The target is a TtsA-like glycoside hydrolase family 108 domain-containing protein from Acetobacter.

Target sequence: MAAEGGYQCIRSDDGNWSGGRVGRGNLAGTKYGISAALMAFVMGSVSAVTPAIMRRITMGQARDIATQRFWQEMRCGDLPAGVDVMLFDFGFNSTPERAVKHLQTVTGVRSVDGVVGPNTLFAIENAALHCIAPFLSRDYAEQFQTWLGVSPDAHIGPLTLRAAAEQQAHDVMLVYALASQQEAAYRSFKKFSVFGEGWLNRLEARVACAHQLIAAQSATAVT

Starting binder sequence: MTREELIELREILSKAKKKLFKEYIDSLASKNSNPKESERLYEELQEVDDAFYDVLDILDKMDKQ

Computed backbone of the complex, before any changes:
């Protein structure tokens, strides 16, 4: 069923049952690729999902529901501001699994399995600047240093680390480390020669958005 | 170790990491810095890092059971 697919309600299809398996919950159907089980999750109620509810799903609502699913799959609501946008936008554009693996890599966790668990979340809040620093590419290291107001020599040494600690730049450094991973991934894709300029432009916008979110959160936390 | 004891150890190691990082950075900023002391501090920091990530990995495996 494509994103523009219509309604179907085949009894033997697990996805058409609001409980997620044949015989569990209501036989409510699937609309535009939104399963009854997914709709039950969105509504917070297995019993509330009916054929009438599913038939009324618009194409715009289906797109919003799918977007929210990617957000929840990567647990973006549990991520720091800025980091959430970096994962969400890349994961939507590529895959959630790849986005989460980048995060696990740059925070140093042993299990790089593409699933955000409690231990991944704890590592994000507690990853030390010196553990993140090796993951910044040359260009992003220079951008980070420029933002900090230190010499942009692309070597994240003690002076850069001190400035980062003094400015509480943990989340900003994570954003640049993730951007470095995402750029490398884009450049590795077979279709980079065709779409690469667009992907890199989107990445630049993503980083700018992440910066704005971190700055807004920092101002709120001070007050 | 129980899950609760591992969580306590995780908190202790997290605080130790932050303290050692600050000591390392401060040791490099000193006008009379001792490079061998700074190197020792960094090595100690790496050991605490390894222990921290090992504890996280153990907890992750326990949570998967």
């Amino acid at each position: 069923m494509a994103a523009e697919g219509g309604y179907q309600c085949i009894r033997s299809d697990d996805g058409n049952w609001s409980g997620g398996r044949v015989g569990r919950g209501n036989l409510a159907g699937t609309k535009y690729g939104i399963s009854a089980a997914l709709m039950a999750f969105v509504m917070g109620s297995v019993s509330a999902v009916t054929p009438a509810i599913m038939r009324r799903i618009t194409m715009g609502q289906a797109r919003d529901i799918a977007t929210q699913r990617f957000w929840q799959e990567m647990r973006c609501g549990d991520l720091p501001a800025g980091v959430d946008v970096m994962l969400f936008d890349f994961g939507f554009n590529s895959t959630p699994e790849r986005a989460v693996k980048h995060l696990q890599t740059v925070t140093g966790v042993r299990s790089v399995d593409g699933v955000v668990g409690p231990n991944t979340l704890f590592a994000i809040e507690n990853a030390a600047l010196h553990c993140i620093a090796p993951f910044l590419s040359r260009d992003y290291a220079e951008q980070f240093q420029t933002w900090l107001g230190v010499s942009p020599d692309a070597h994240i040494g003690p002076l850069t680390l001190r400035a980062a600690a003094e400015q509480q730049a943990h989340d900003v450094m994570l954003v640049y480390a993730l951007a470095s991973q995402q750029e490398a991934a884009y450049r590795s894709f077979k279709k980079f020669s065709v779409f690469g300029e667009g992907w890199l432009n989107r990445l630049e916008a993503r980083v700018a958005c992440a910066h704005q979110l971190i700055a807004a959160q920092s101002a709120t936390a001070v007050t | 170790m129980t899950r609760e004891e591992l969580i306590e150890l995780r908190e202790i190691l997290s605080k130790a990491k932050k303290k050692l990082f600050k000591e390392y950075i401060d040791s490099l900023a000193s006008k009379n810095s001792n490079p061998k002391e700074s190197e020792r501090l960094y090595e100690e920091l790496q050991e605490v890092d390894d222990a921290f990530y090992d504890v996280l990995d153990i907890l992750d495996k326990m949570d998967k059971q």

All structures here, and all verdicts on whether binding rises, falls or holds steady, come from computation rather than measurement.

The first variant combines K18T, Y53L and D54E, and its modelled interaction is much weaker than that of the starting design, the initial reference. In that design, binder Lys18 hydrogen-bonds to target Asn126, and binder Asp54 forms a salt bridge with target Arg110. Binder Tyr53 lies along the target from Thr107 to Arg110, hydrogen-bonding to the Thr107 backbone. The variant cannot be placed reliably on the target, so its contacts are unknown.

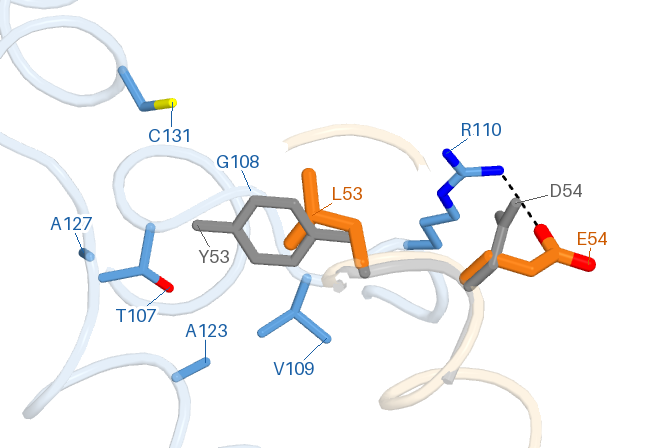
Y53L and D54E beside target Thr107 to Arg110, with old side chains gray, new ones orange and target residues blue. Dashes in these pictures mark polar contacts in a single prediction; only those that persist from model to model count as bonds in the text.

K22R leaves predicted binding about the same. Lys22, in the binder's first helix, has no steady partner, and arginine only grazes target Ala165. Binder Tyr42 stops packing against target His130 at no evident cost, and the reference stays.

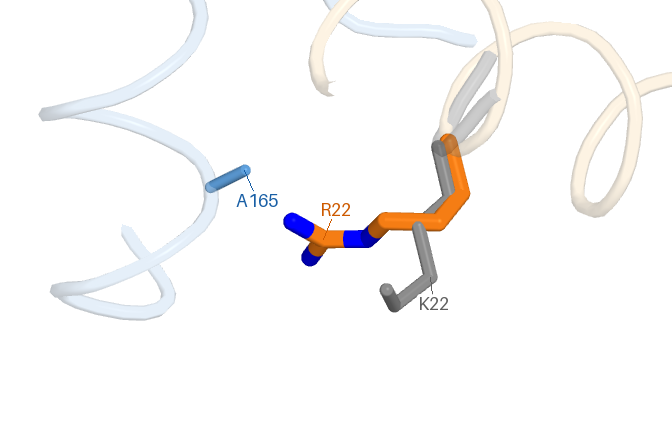
K22R near target Ala165.

Together, L28A and Y53H are expected to help. Binder Ala28 still touches target Pro158, and binder Ile25 and Ala29 now join it, perhaps because a smaller side chain allows a closer fit. On the second helix, His53 covers less of the target loop than tyrosine did, resting on Gly108 and Arg110 and hydrogen-bonding to the backbone of Gly108 instead of Thr107. Binder Lys18 loses its hydrogen bond, and binder Ser14 leaves target Phe122. Neither mutation can be credited alone, and both enter the new reference.

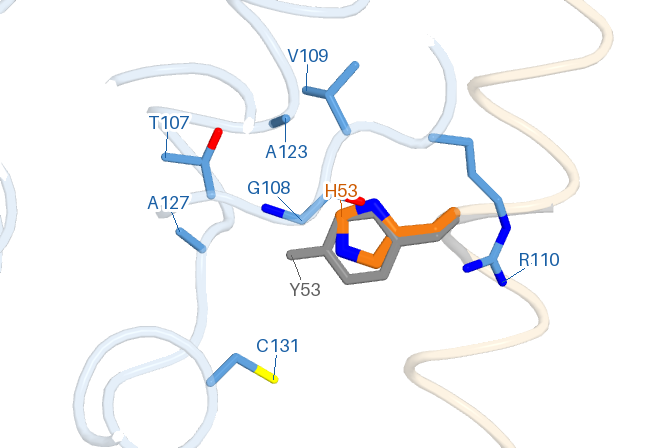
Y53H beside target Thr107, Gly108, Val109 and Arg110.

With K18T alone, the modelled interaction is essentially unchanged. Binder Lys18 only brushes target Asn126 in this reference, so little seems to be lost when the shorter threonine makes no steady contact. The mutation is not kept.

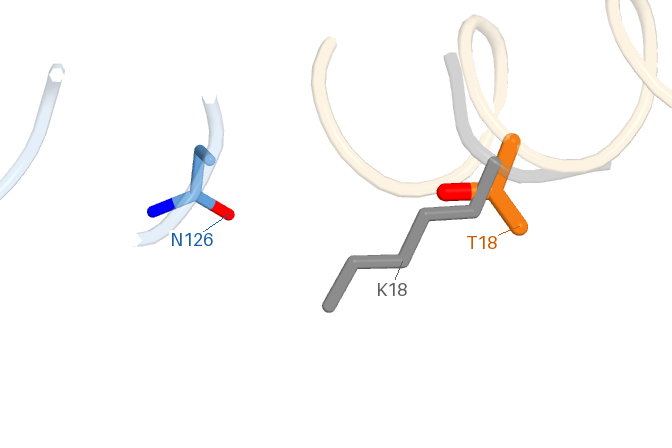
K18T near target Asn126.

The combination of S14D, F21L and D50G weakens the modelled interaction. Binder Asp14 touches target Asn126 without serine's hydrogen bond. Binder Phe21 spans target Leu129, His130 and Leu161, whereas leucine reaches only His130. Binder Gly50 keeps a backbone hydrogen bond to target Arg110 but has no carboxylate for the salt bridge. Any of these losses could contribute, and the reference stands.

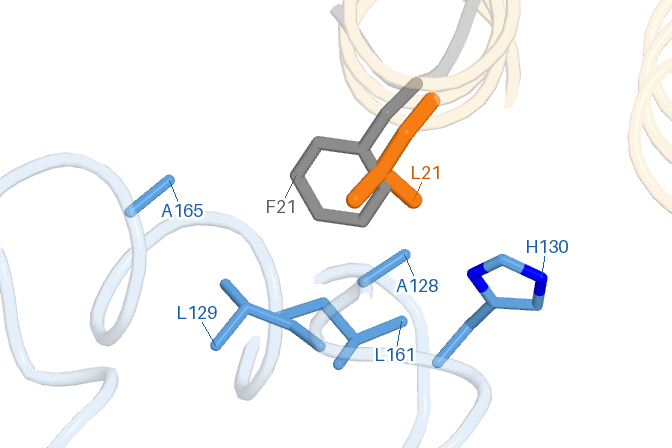
F21L among target Leu129, His130 and Leu161.

Pairing I25Y with D49Y is expected to hurt greatly. In the reference, binder Ile25 fits against target Pro158, Leu161 and Arg162, while binder Asp49 hydrogen-bonds to target His130. The bulky rings may crowd these sites, but the variant yields no trustworthy pose in which to check, and it is dropped.

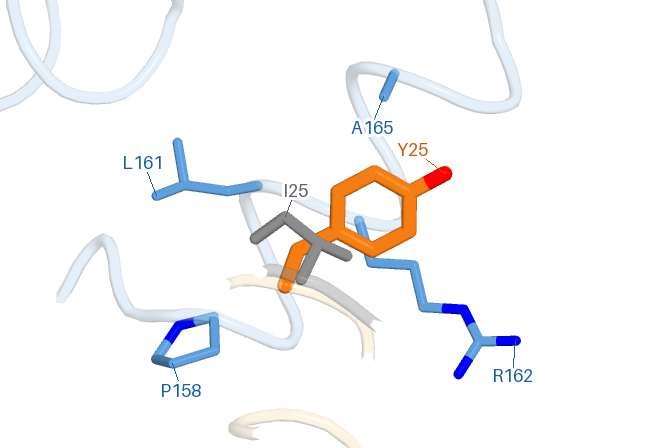
I25Y beside target Pro158, Leu161 and Arg162.

A variant carrying S14R, D49M and D50R has a far weaker modelled interaction. It replaces the binder's polar partners for target Asn126, His130 and Arg110, respectively. Arginine at binder position 50 could repel Arg110 where aspartate attracted it, although without a dependable pose this remains conjecture. None of the three is kept.

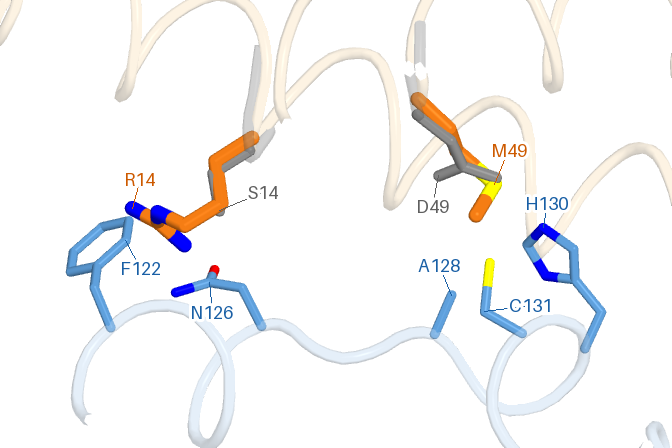
D49M and S14R, overlaid on the reference pose, near target Phe122, Asn126 and His130.

Predicted binding after K18Q, A29I and Y42N is much weaker. Binder positions 18 and 42 have only marginal contacts to lose. Binder Ala29, however, sits against target Pro158 and Arg162 and makes a backbone hydrogen bond to the latter. Isoleucine adds contact with target Leu159 but loses that bond, which suggests that a branched side chain disturbs a close approach. Its effect is not isolated, and the reference is retained.

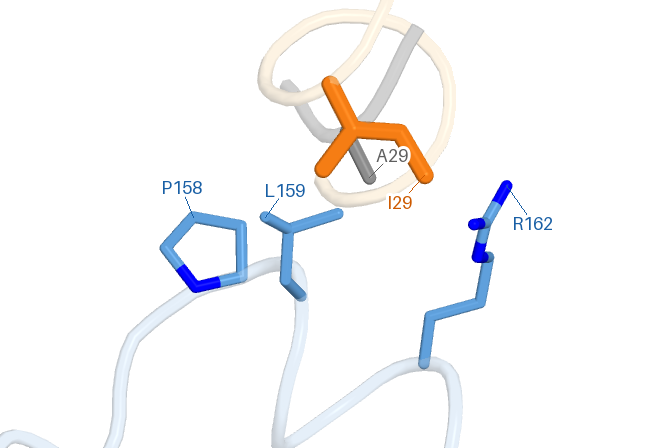
A29I against target Pro158, Leu159 and Arg162.

D60Y makes little difference to the modelled interaction. Binder Asp60 lies near another negative charge, target Asp113. Tyrosine replaces that pairing with a hydrogen bond and touches target Ser111 as well as Asn119. Yet binder Lys64 loses its salt bridge to Asp113, so gains and losses may cancel. Asp60 stays.

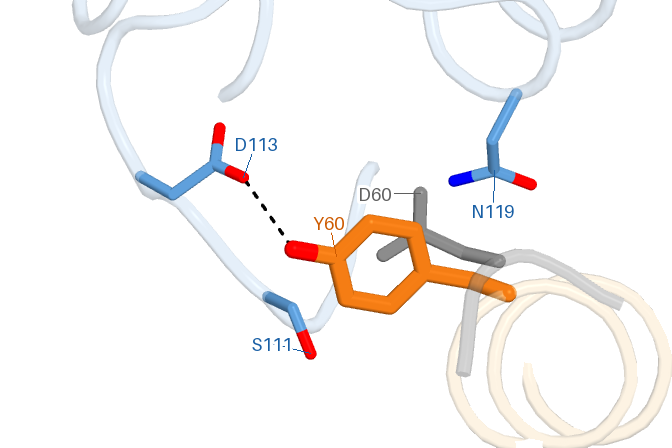
D60Y near target Ser111, Asp113 and Asn119.

When A29G accompanies F52N, the modelled interaction gets much weaker. Binder Gly29 gives up alanine's packing and backbone hydrogen bond, and glycine also tends to destabilize helices. Binder Phe52 lies against target Phe122 and Asn126, whereas asparagine scarcely reaches Phe122. The binder's Asp49 hydrogen bond and Asp50 salt bridge also disappear, consistent with loosening along both helices. The pair is discarded.

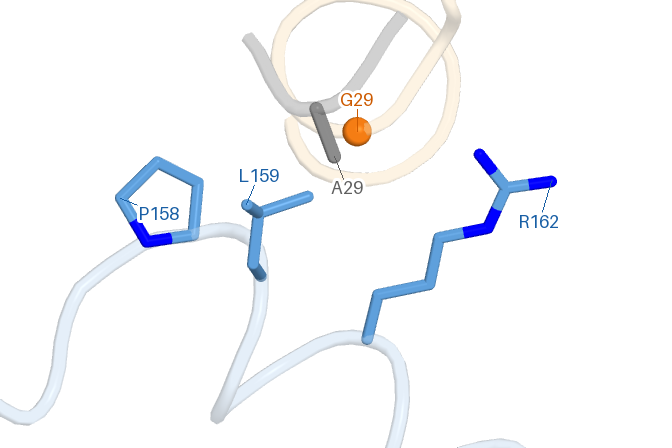
A29G beside target Pro158, Leu159 and Arg162.

A29E with D49N is expected to hurt badly. Binder Glu29 gains a salt bridge to target Arg162 but lacks alanine's backbone hydrogen bond. Binder Asn49 loses aspartate's bond to target His130 and only skims Cys131, while binder Gln46 bonds to His130 instead. The new polar contacts apparently fail to compensate for the old, and the reference holds.

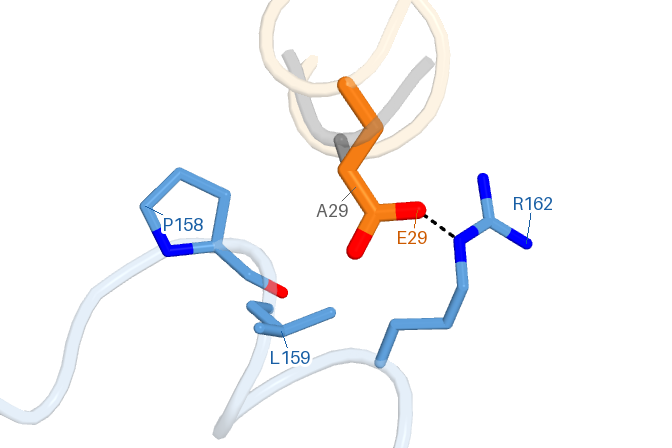
A29E beside target Pro158, Leu159 and Arg162.

For R10V, the prediction is roughly neutral. Both side chains rest on target Phe122, suggesting that this contact needs hydrocarbon surface more than charge. Binder Asp49 loses its bond to target His130 here too, so that bond alone seems not to be decisive. Arg10 remains.

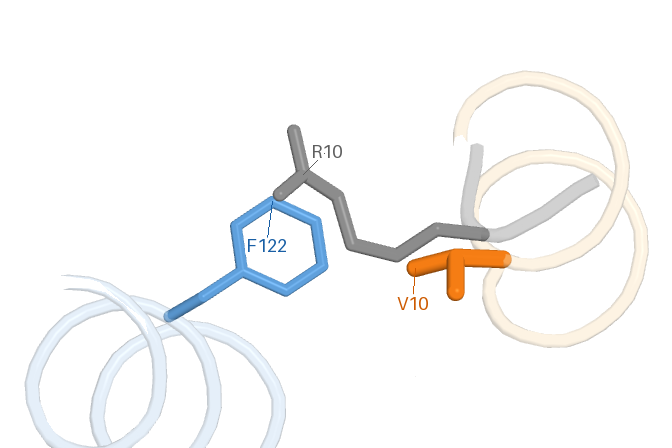
R10V next to target Phe122.

E11D strengthens the modelled interaction. The binder side chain keeps its charge and shortens by one carbon, and both versions hardly touch target Phe122. Binder Asp63 gains a hydrogen bond to target Asn119, but the local contacts do not explain the improvement. This variant becomes the reference.

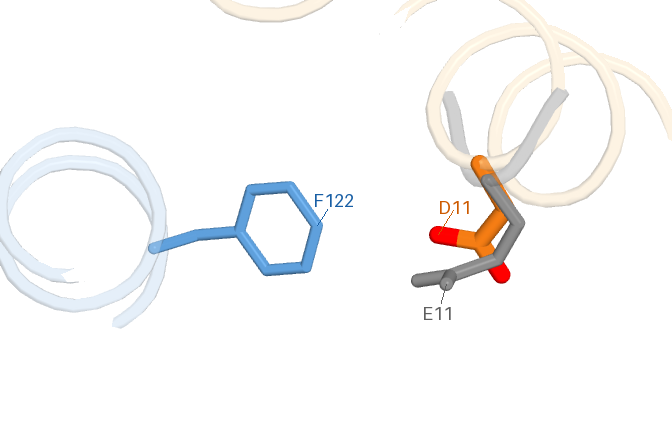
E11D next to target Phe122.

Introducing S14F, D50Q and L56N makes the modelled interaction far weaker. Binder Phe14 touches target Asn126 without serine's hydrogen bond, and neutral Gln50 keeps only the backbone bond to target Arg110. Binder Leu56 packs against target Asn119, Phe122 and Ala123; asparagine bonds to the Asn119 backbone but leaves the two nonpolar residues. New hydrogen bonds seem a poor exchange for the lost packing and salt bridge, and the variant is set aside.

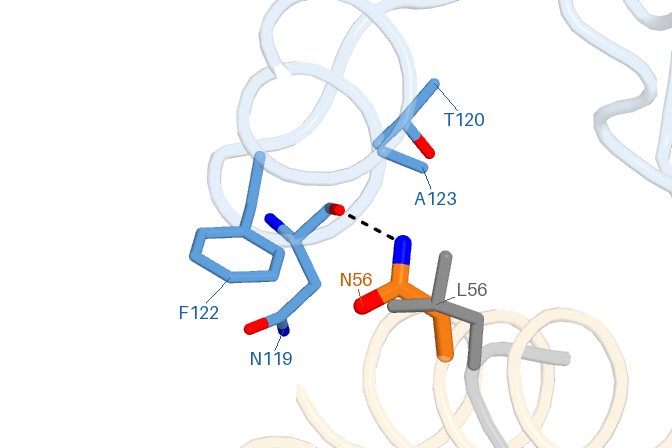
L56N among target Asn119, Phe122 and Ala123.

The set F21L, S38T and H53K is expected to hurt. Binder Leu21 again touches only target His130, and binder position 38 has no steady contact either way. Binder Lys53 keeps histidine's packing on target Gly108 and Arg110 but not its hydrogen bond. Binder Ile25 and Ala29 also come away from target Pro158, which may contribute. The reference is unchanged.

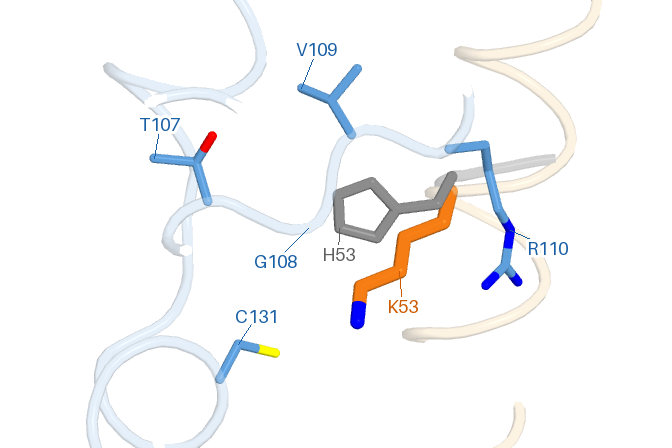
H53K beside target Gly108 and Arg110.

Combined with I25V and D49T, F21L leaves predicted binding about level. Binder Leu21 now touches target Leu129, and binder Val25 keeps target Leu161 and Arg162, while binder Tyr24 takes over its contact with Pro158. Binder Thr49 preserves the hydrogen bond to target His130 and adds packing. The smaller residue at position 21 thus appears tolerable in some company, though these mutations are not carried forward.

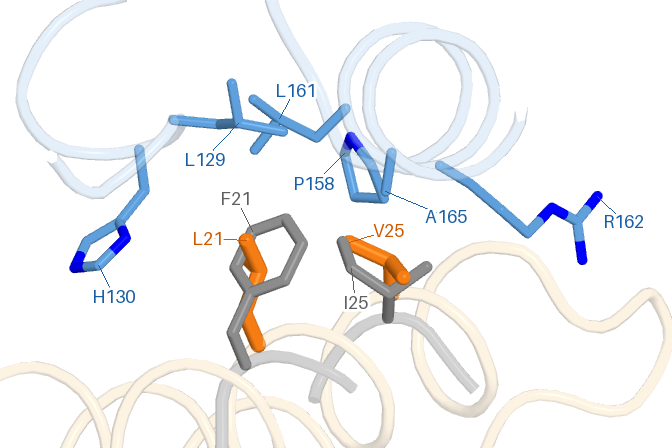
I25V and F21L near target Leu129, His130, Pro158, Leu161 and Arg162.

With K17Q, H53K and D57Y, the modelled interaction gets stronger. Binder Gln17 trades lysine's hydrogen bond to the target Asn126 backbone for packing on Ala128. Binder Lys53 again rests on target Gly108 and Arg110 without histidine's hydrogen bond, and binder Tyr57 replaces aspartate against Arg110, where an aromatic ring may suit the flat, charged guanidinium group. Elsewhere, binder Tyr24 gains target Pro158, and binder Ser14 shifts from target Asn126 to Phe122, which binder Leu56 leaves. The contributions cannot be separated, and all three mutations join the reference.

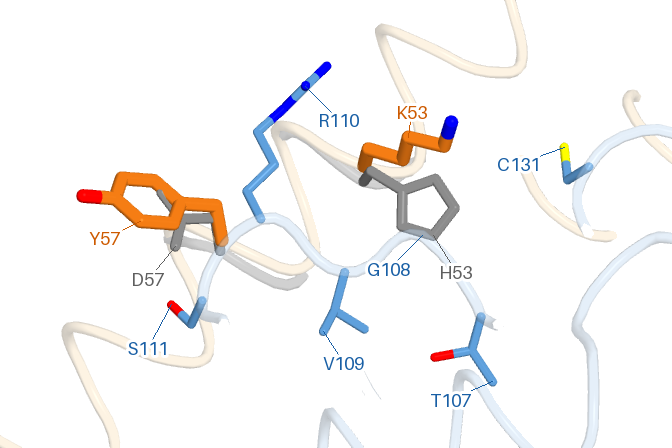
H53K and D57Y around target Gly108, Arg110 and Ser111.

L56N together with D63S lowers predicted binding. Binder Asn56 again bonds to the target Asn119 backbone while losing leucine's contact with Ala123, and binder Ser63 loses aspartate's hydrogen bond to Asn119. Either loss could be responsible, and neither mutation is kept.

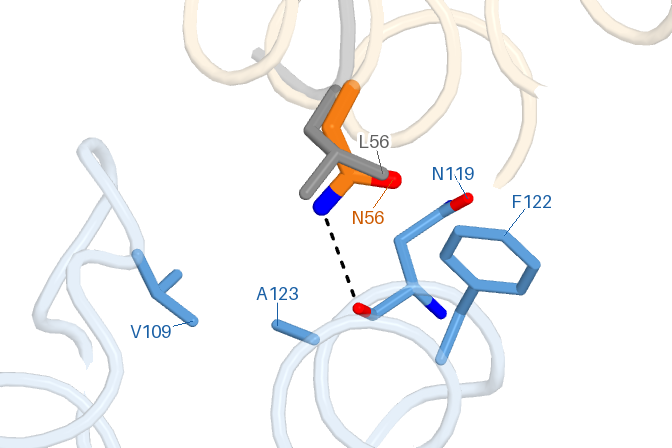
L56N near target Val109, Asn119, Phe122 and Ala123.

The best design overall carries E11D, K17Q, L28A, Y53K and D57Y. Its interface is confidently modelled, and its predicted interaction is much stronger than that of the starting design.

Final binder sequence: MTREELIELRDILSKAQKKLFKEYIDSAASKNSNPKESERLYEELQEVDDAFKDVLYILDKMDKQ

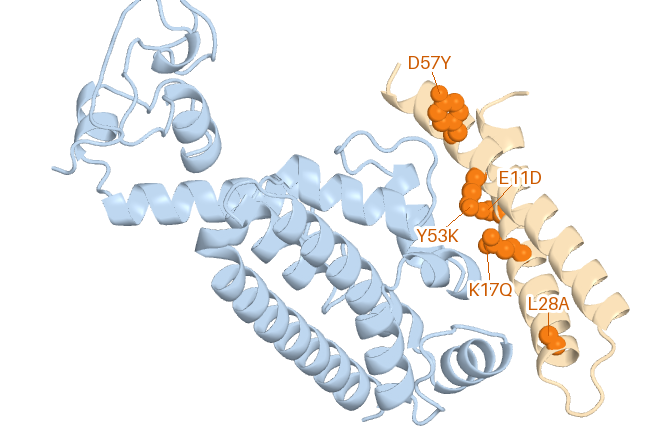
The final complex, with the target pale blue, the binder pale orange and side chains that differ from the start shown as orange spheres.

The predictions favor a binder whose first helix fits closely against target Pro158 to Arg162, with small alanines at binder positions 28 and 29 and an aliphatic residue at 25. Every variant replacing Ala29 fares much worse, though each also carries other mutations. Binder Phe21 gives broader coverage of target Leu129, His130 and Leu161 than leucine does. Aspartate is preferred to glutamate at binder position 11, for unclear reasons.

On the second helix, the favored designs keep nonpolar Phe52 and Leu56 against target Phe122 and Ala123, and a compact hydrogen-bonding residue, aspartate or threonine, at position 49 facing target His130. They surround target Arg110 with salt bridges from Asp50 and Asp54 and packing from Lys53 and Tyr57. On evidence drawn from combined mutations, the predictions discourage removing the negative charge at binder position 50, adding bulk at 49, or replacing the hydrophobic side chains at 52 and 56 with asparagine, even where a new hydrogen bond results.